# A minibinder against a Flavobacterium NAD-binding domain protein

The starting design is a 72-residue minibinder that lays its first and fourth helices against a largely helical face of its target, an aspartate/homoserine dehydrogenase NAD-binding domain-containing protein from Flavobacterium. All structures and effects described here come from computational prediction, and none has been confirmed by experiment.

Target sequence: MSIKKINIILFGIESVGSALINQVLKSQENLLQENNLDLRLPIITNSTVAFFEKPTVKNSWEANFMQFAIPFKVEDIIHFVQENKLENLIAVDTTETQEIIQEYFELLQNDFDIISVNPAMETLSADFNVAINAVQKKESKEFKYIKASQKHQPQEILSAIIQLAENPILKIAV

Starting binder sequence: MRRRRPLTPAERRAYRELMREFFAFLARRTKSRRARRAFLRRLRRFRATDAGRNLGGAAEFLEDFVRERLDR

In silico complex, binder last:
């Protein structure tokens, strides 16, 4: 029985993001037992600060963020996941500005899959969509956009995470 | 873990500036043909560096995409 550790890097902890965290935490035991998936949230962010997981901190995610979040840039996130040899990286963007969207290409180029519910995606050109699809193909990674106006968004995001975890594109490409 | 070595801070800064400008073209914040040509010149210079060679296909993709689809 092989357990697959999935590392979720969450951008945004407002309504959608905080609901997703709680849904992941609620589902962790069931997903481990039923799907052999160990879902982790090593990094959660708002627009200016990020909490990077520490082994010795045993508080709620809200308390940890309030006490220990520090200023960040995306390169800090990439460095952290590389230094700690984290695998099966999924970036989830629940922010609402183009700031994190500017980082999507670099994330894909550094072994992240991406799930975006960022409505600023609706303002981007057709050329952006062609470019992101080409990059994900070239890097053998997945990019998914989930439109914000559709139904039970946190639950839909979690379902997308499970789909990516169980059907990795890299096995097919090699 | 990756086919690419980690970039140095200076290399990462240079690449991130190129990526931000690339995004500005895709987001239609920059439509100038002159700006696109200047970007291509900077990108080609970057690709000739050790950092650009290390990035390989990732940096090549940016040049090909801009030249073929954005630089009309």
């Amino acid at each position: 029985m092989s357990i697959k550790k999935i590392n979720i890097i969450l951008f945004g902890i407002e309504s959608v993001g905080s609901a997703l965290i709680n849904q992941v935490l609620k589902s962790q035991e069931n997903l481990l037992q039923e799907n052999n998936l160990d879902l982790r949230l090593p990094i959660i962010t708002n627009s200016t600060v990020a909490f990077f997981e520490k082994p010795t901190v045993k508080n709620s995610w809200e308390a940890n963020f309030m006490q220990f979040a520090i200023p960040f840039k995306v390169e800090d996130i990439i460095h952290f996941v590389q230094e700690n040899k984290l695998e099966n990286l999924i970036a989830v963007d629940t922010t609402e500005t183009q700031e994190i969207i500017q980082e999507y290409f670099e994330l894909l180029q550094n072994d992240f899959d991406i799930i975006s519910v960022n409505p600023a995606m609706e303002t981007l050109s057709a050329d952006f969509n062609v470019a992101i699809n080409a990059v994900q193909k070239k890097e053998s990674k997945e990019f998914k956009y989930i439109k914000a106006s559709q139904k039970h968004q946190p639950q839909e995001i979690l379902s997308a995470i499970i789909q990516l975890a169980e059907n990795p594109i890299l096995k097919i490409a090699v | 873990m990756r086919r690419r070595r980690p970039l140095t801070p200076a290399e990462r800064r240079a690449y991130r500036e190129l990526m931000r400008e690339f995004f500005a073209f895709l987001a239609r914040r920059t439509k100038s043909r002159r700006a696109r040509r200047a970007f291509l010149r900077r990108l080609r210079r970057f690709r000739a560096t050790d950092a650009g060679r290390n990035l390989g296909g990732a940096a090549e993709f940016l040049e090909d995409f801009v030249r073929e689809r954005l630089d009309r």

On binder helix 1, Arg12 rests against the target's Glu75, Tyr15 hydrogen-bonds to its Gln109, and Arg16 forms salt bridges with its Glu75, Glu103 and Glu106. Further along, the binder's Met19, Phe22, Phe23 and Leu26 cover a hydrophobic patch around target Phe105 and Phe128. From helix 4, Phe61 and Phe65 meet the surface around target Ala131, while Arg69 pairs with target Asp127.

Each candidate is made from, and compared with, the best design so far, called the parent. Mutations always refer to binder residues.

## The helix ends and the hydrophobic patch

The first candidate, Pro9Leu, is expected to be a stronger binder than the starting design. Neither residue has a steady contact with the target, but binder Arg13 gains a salt bridge to target Glu75, and binder Arg16 now packs against target Glu106. Replacing proline near the start of helix 1 may adjust how these arginines are presented. Leu9 is carried forward.

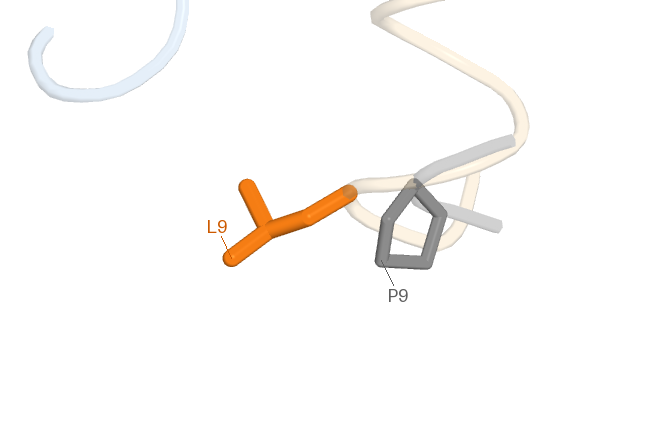
Pro9Leu, with the old side chain in gray and the new in orange; target residues, blue in close-ups, are too distant to appear here. These views use one predicted model apiece and draw its polar contacts as dashes; the text counts only contacts that most of the models share.

With Ala58Gly, the design is expected to be a much weaker binder. The parent's Ala58 sits against target Gln109, whereas the candidate cannot be placed reliably on the target. Glycine removes the contacting methyl group and, following binder Gly56 and Gly57, probably loosens the start of helix 4.

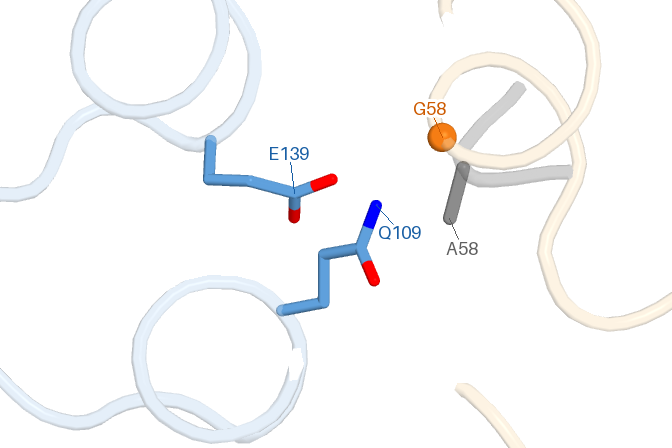
Ala58Gly beside target Gln109 and Glu139.

Combining Leu26Tyr with Ala58Gly is also expected to give a much weaker binder. In the parent, Leu26 lies among target Phe105, Asp127, Phe128 and Ala131, and its backbone hydrogen-bonds to target Ser125. No dependable arrangement emerges for the candidate. Tyrosine might crowd this site, but Ala58Gly is so damaging alone that the effect of Leu26Tyr cannot be judged.

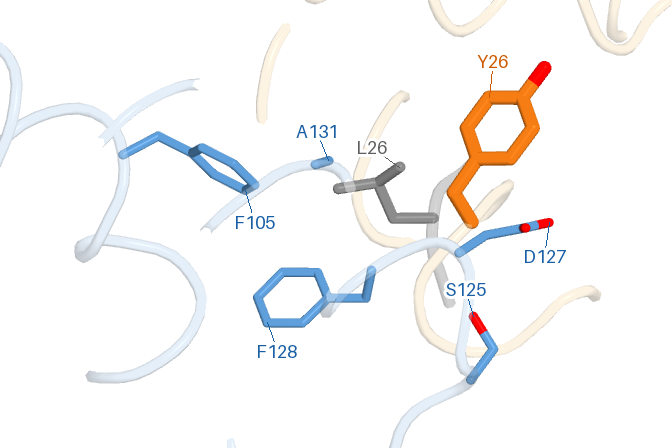
Leu26Tyr among target Phe105, Ser125, Asp127, Phe128 and Ala131.

The candidate carrying Phe23Leu and Arg69Met is expected to be a far weaker binder, and its position on the target is uncertain. The parent's Phe23 ring reaches target Gln98, Ile101, Gln102, Leu124 and Phe128, while its Arg69 pairs with target Asp127 and touches target Val130. Leucine offers less surface and methionine has no charge, so either change, or both, could be responsible.

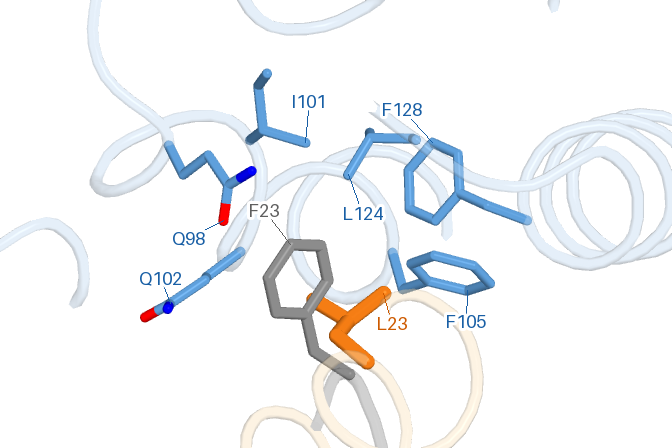
Phe23Leu with target Gln98, Ile101, Gln102, Phe105, Leu124 and Phe128.

## The polar rim and the flanking loops

Arg4Leu, in the N-terminal loop, is expected to make the design a weaker binder. Arginine hydrogen-bonds to the backbone of target Gln109 and forms a salt bridge with target Glu139. Leucine can do neither and finds no lasting contact in exchange, which probably explains the decline. Binder Phe61 also loses its packing against target Ala131.

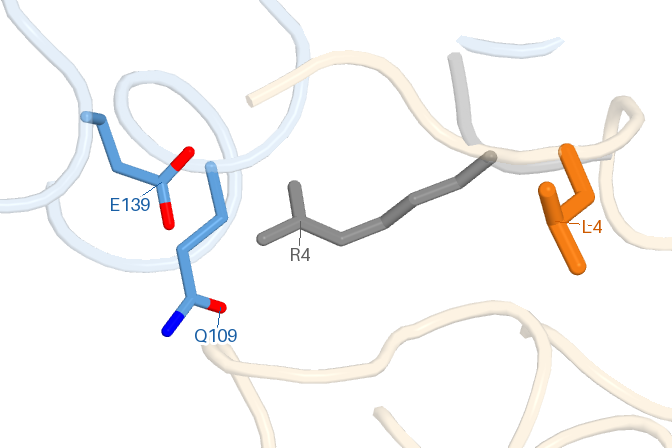
Arg4Leu near target Gln109 and Glu139.

The next candidate, Ala27Gln, is expected to be a much stronger binder. Alanine makes no steady contact, whereas the longer glutamine lies against target Leu124 and hydrogen-bonds to the backbone and side chain of target Ser125. Its amide plausibly fastens the end of helix 1 to this target loop.

The surrounding contacts shift as well. Binder Phe22 reaches target Ala131 and binder Arg72 pairs with target Asp127, while the binder's Phe23, Arg69 and Leu70 stop packing against target Ile101, Val130 and Asp127, respectively. Gln27 joins Leu9 in the parent.

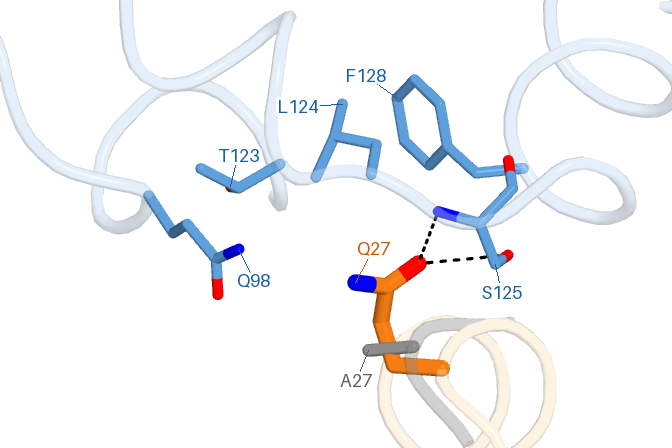
Ala27Gln with target Gln98, Thr123, Leu124, Ser125 and Phe128.

Arg69Asn yields what is expected to be a weaker binder than this new parent. The short, neutral asparagine gives up the salt bridge to target Asp127 and has no steady partner. Binder Arg28 now pairs with that aspartate, but apparently does not make up for a charge supplied from helix 4.

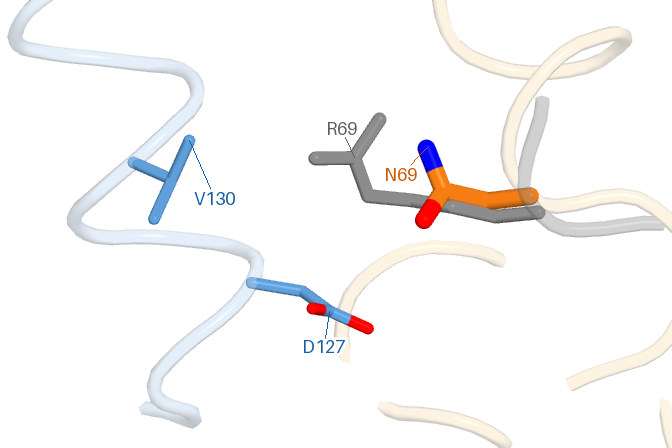
Arg69Asn beside target Asp127 and Val130.

After Arg3Lys, the design is expected to bind about as well as the parent. Arginine forms a salt bridge with target Asp111 but also lies near the positive target Lys171, and the replacement lysine engages neither. Losing an attraction together with a repulsion may leave little net change. The parent keeps Arg3.

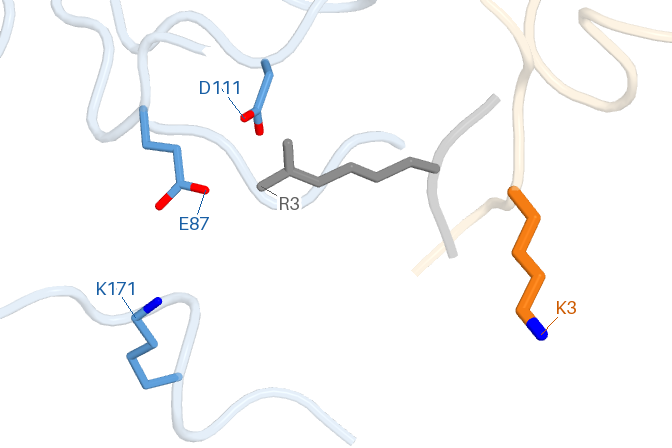
Arg3Lys with target Glu87, Asp111 and Lys171.

Together, Ala35Val in helix 2 and Gly56Pro just before helix 4 are expected to produce a weaker binder. Neither position contacts the target steadily, before or after. Elsewhere, binder Arg4 loses its bonds to target Gln109 and Glu139, and binder Pro6 leaves target Gln82, although binder Lys31 gains target Asp127 and binder Phe65 gains target Ala134. This suggests a shift that loosens the N-terminal loop, but it cannot be assigned to either mutation.

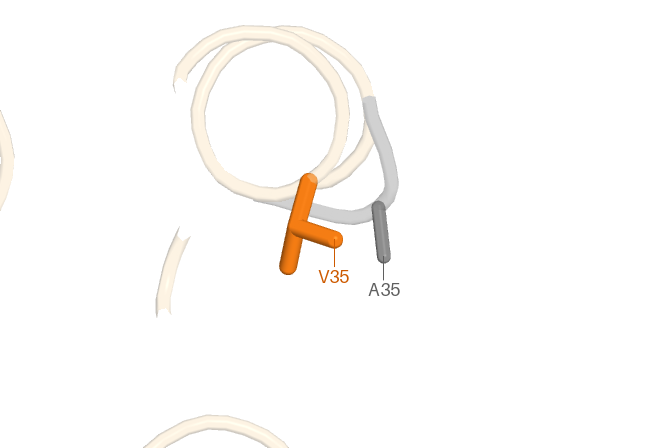
Ala35Val, with the old binder laid onto the new pose and no target residue near enough to draw.

## The acidic patch along helix 1

A candidate with Arg12Met and Leu70Phe is expected to be a weaker binder. Methionine preserves the packing of Arg12 against target Glu75 and Ile78 and adds target His79, but forfeits a salt bridge to target Glu106 and a hydrogen bond to target Asn110. Binder Phe70 touches target Asp127, which exchanges binder Arg72 for Arg28 as a partner. Added packing seems a poor substitute for the polar bonds, though the mutations are not tested separately.

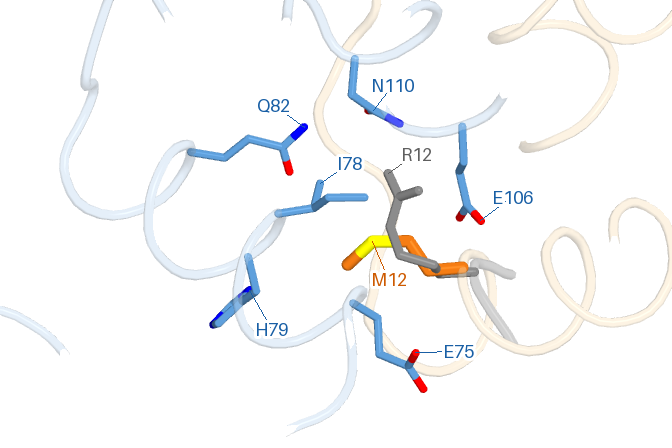
Arg12Met among target Glu75, Ile78, His79, Gln82, Glu106 and Asn110.

With Arg20His and Gly57Asp, the design is expected to be a stronger binder. Arg20 forms a salt bridge with target Glu103; histidine instead hydrogen-bonds to it and packs against both it and target Gln102. Binder Phe23 regains target Ile101, while binder Arg16 stops packing against target Glu75 and approaches the like-charged target Lys73.

The compact histidine ring may fit this surface better than a long, flexible arginine. Position 57 only grazes target Lys138 as either residue, but aspartate often stabilizes the start of a helix and could also contribute. Both mutations pass into the parent.

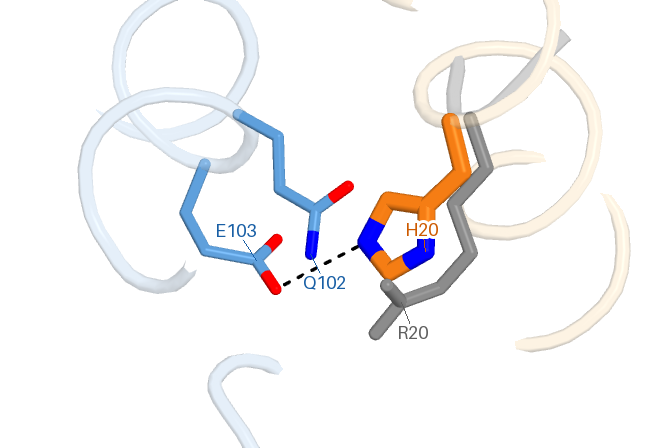
Arg20His beside target Gln102 and Glu103.

## The aromatic contacts and their neighbors

Phe23Met is expected to make a weaker binder. Methionine still meets target Gln102 and Phe128, but no longer reaches the target's Gln98, Ile101 or Leu124. The binder's Tyr15 and His20 also lose packing against target Glu106 and Glu103, respectively. The site appears to favor a broad, flat ring, which is consistent with the earlier candidate containing Leu23.

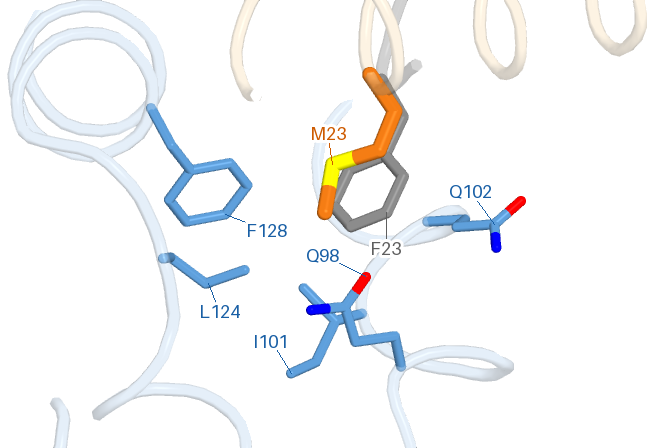
Phe23Met with target Gln98, Ile101, Gln102, Leu124 and Phe128.

When Phe22Pro is paired with Phe61Tyr, the result is expected to be a much weaker binder, with no trustworthy placement on the target. In the parent, Phe22 covers target Phe105 and Ala131, and Phe61 lies along target Ala131, Ala134, Val135 and Lys138. Proline removes a ring and probably disrupts helix 1, since it cannot donate a backbone hydrogen bond. The tyrosine hydroxyl may carry its own cost on a mostly nonpolar surface, and the two effects cannot be separated.

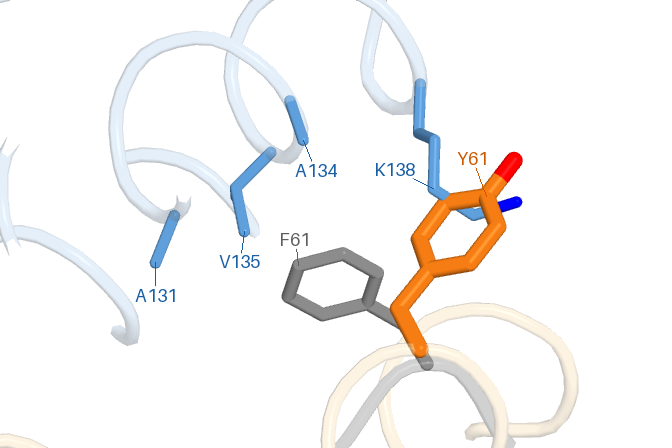
Phe61Tyr, with the variant laid onto the earlier design's pose beside target Ala131, Ala134, Val135 and Lys138.

The Phe61Trp candidate is expected to be about as strong a binder as the parent. Tryptophan touches the same target residues as phenylalanine, suggesting that the larger ring is tolerated without adding much. The binder's Arg13 and Arg28 gain salt bridges to target Glu75 and Asp127, while its Ala58 and Phe65 lose packing against target Gln109 and Asp127. Phe61 stays.

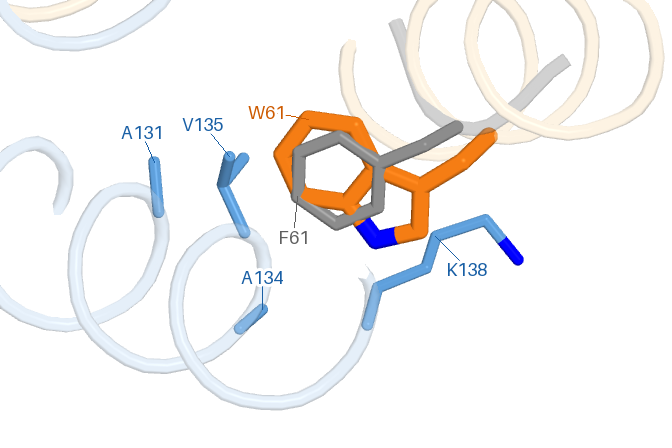
Phe61Trp against target Ala131, Ala134, Val135 and Lys138.

Leu9Pro and His20Arg, which restore the starting residues at these positions, are expected to give a weaker binder. In this parent Leu9 rests against target His79, a contact that proline lacks. Arg20 merely brushes target Gln102, losing the histidine's packing and its hydrogen bond to target Glu103. Because binder Asp57 remains, the result supports the value of Leu9 and His20 as a pair, without showing the share of each.

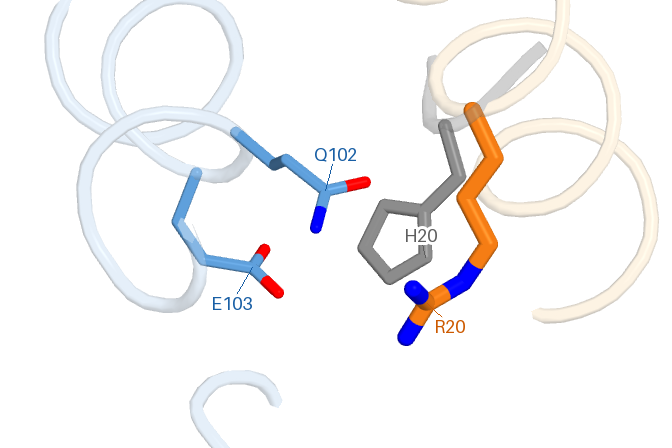
His20Arg next to target Gln102 and Glu103.

## The interface as a whole

The best design overall carries Pro9Leu, Arg20His, Ala27Gln and Gly57Asp. It is expected to be a much stronger binder than the starting design, and its interface is predicted with confidence.

Final binder sequence: MRRRRPLTLAERRAYRELMHEFFAFLQRRTKSRRARRAFLRRLRRFRATDAGRNLGDAAEFLEDFVRERLDR

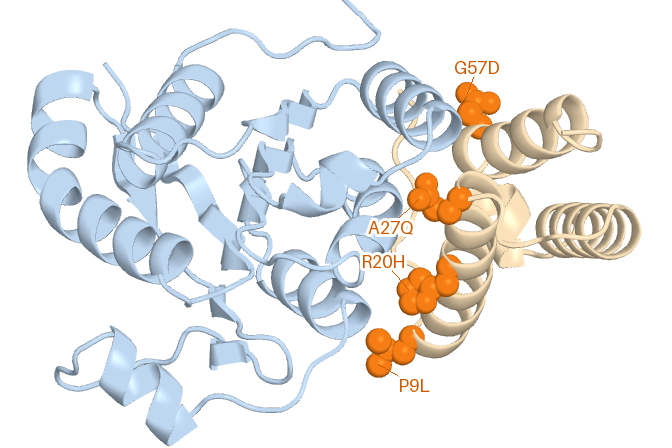
The final complex, with the target in pale blue, the binder in pale orange and the side chains that differ from the start as orange spheres.

The predictions favor a hydrophobic center, with binder Met19, Phe22, Phe23 and Leu26 over the patch around target Phe105 and Phe128, and binder Phe61 and Phe65 around target Ala131. Binder position 23 does best with its aromatic ring, and position 61 accepts phenylalanine or tryptophan.

Around that center, they favor polar side chains long enough to reach specific partners. The clearest is binder Gln27 at target Ser125, supported by binder Arg4 at target Gln109 and Glu139 and binder Arg69 at target Asp127. Leucine is preferred to proline at binder position 9, while the case for binder Arg12, His20 and Asp57 rests on paired mutations.

The changes to avoid, on these predictions, are glycine at binder position 58, a slimmer side chain at 23, neutral replacements for the anchoring arginines and, probably, proline within the contacting stretch of helix 1.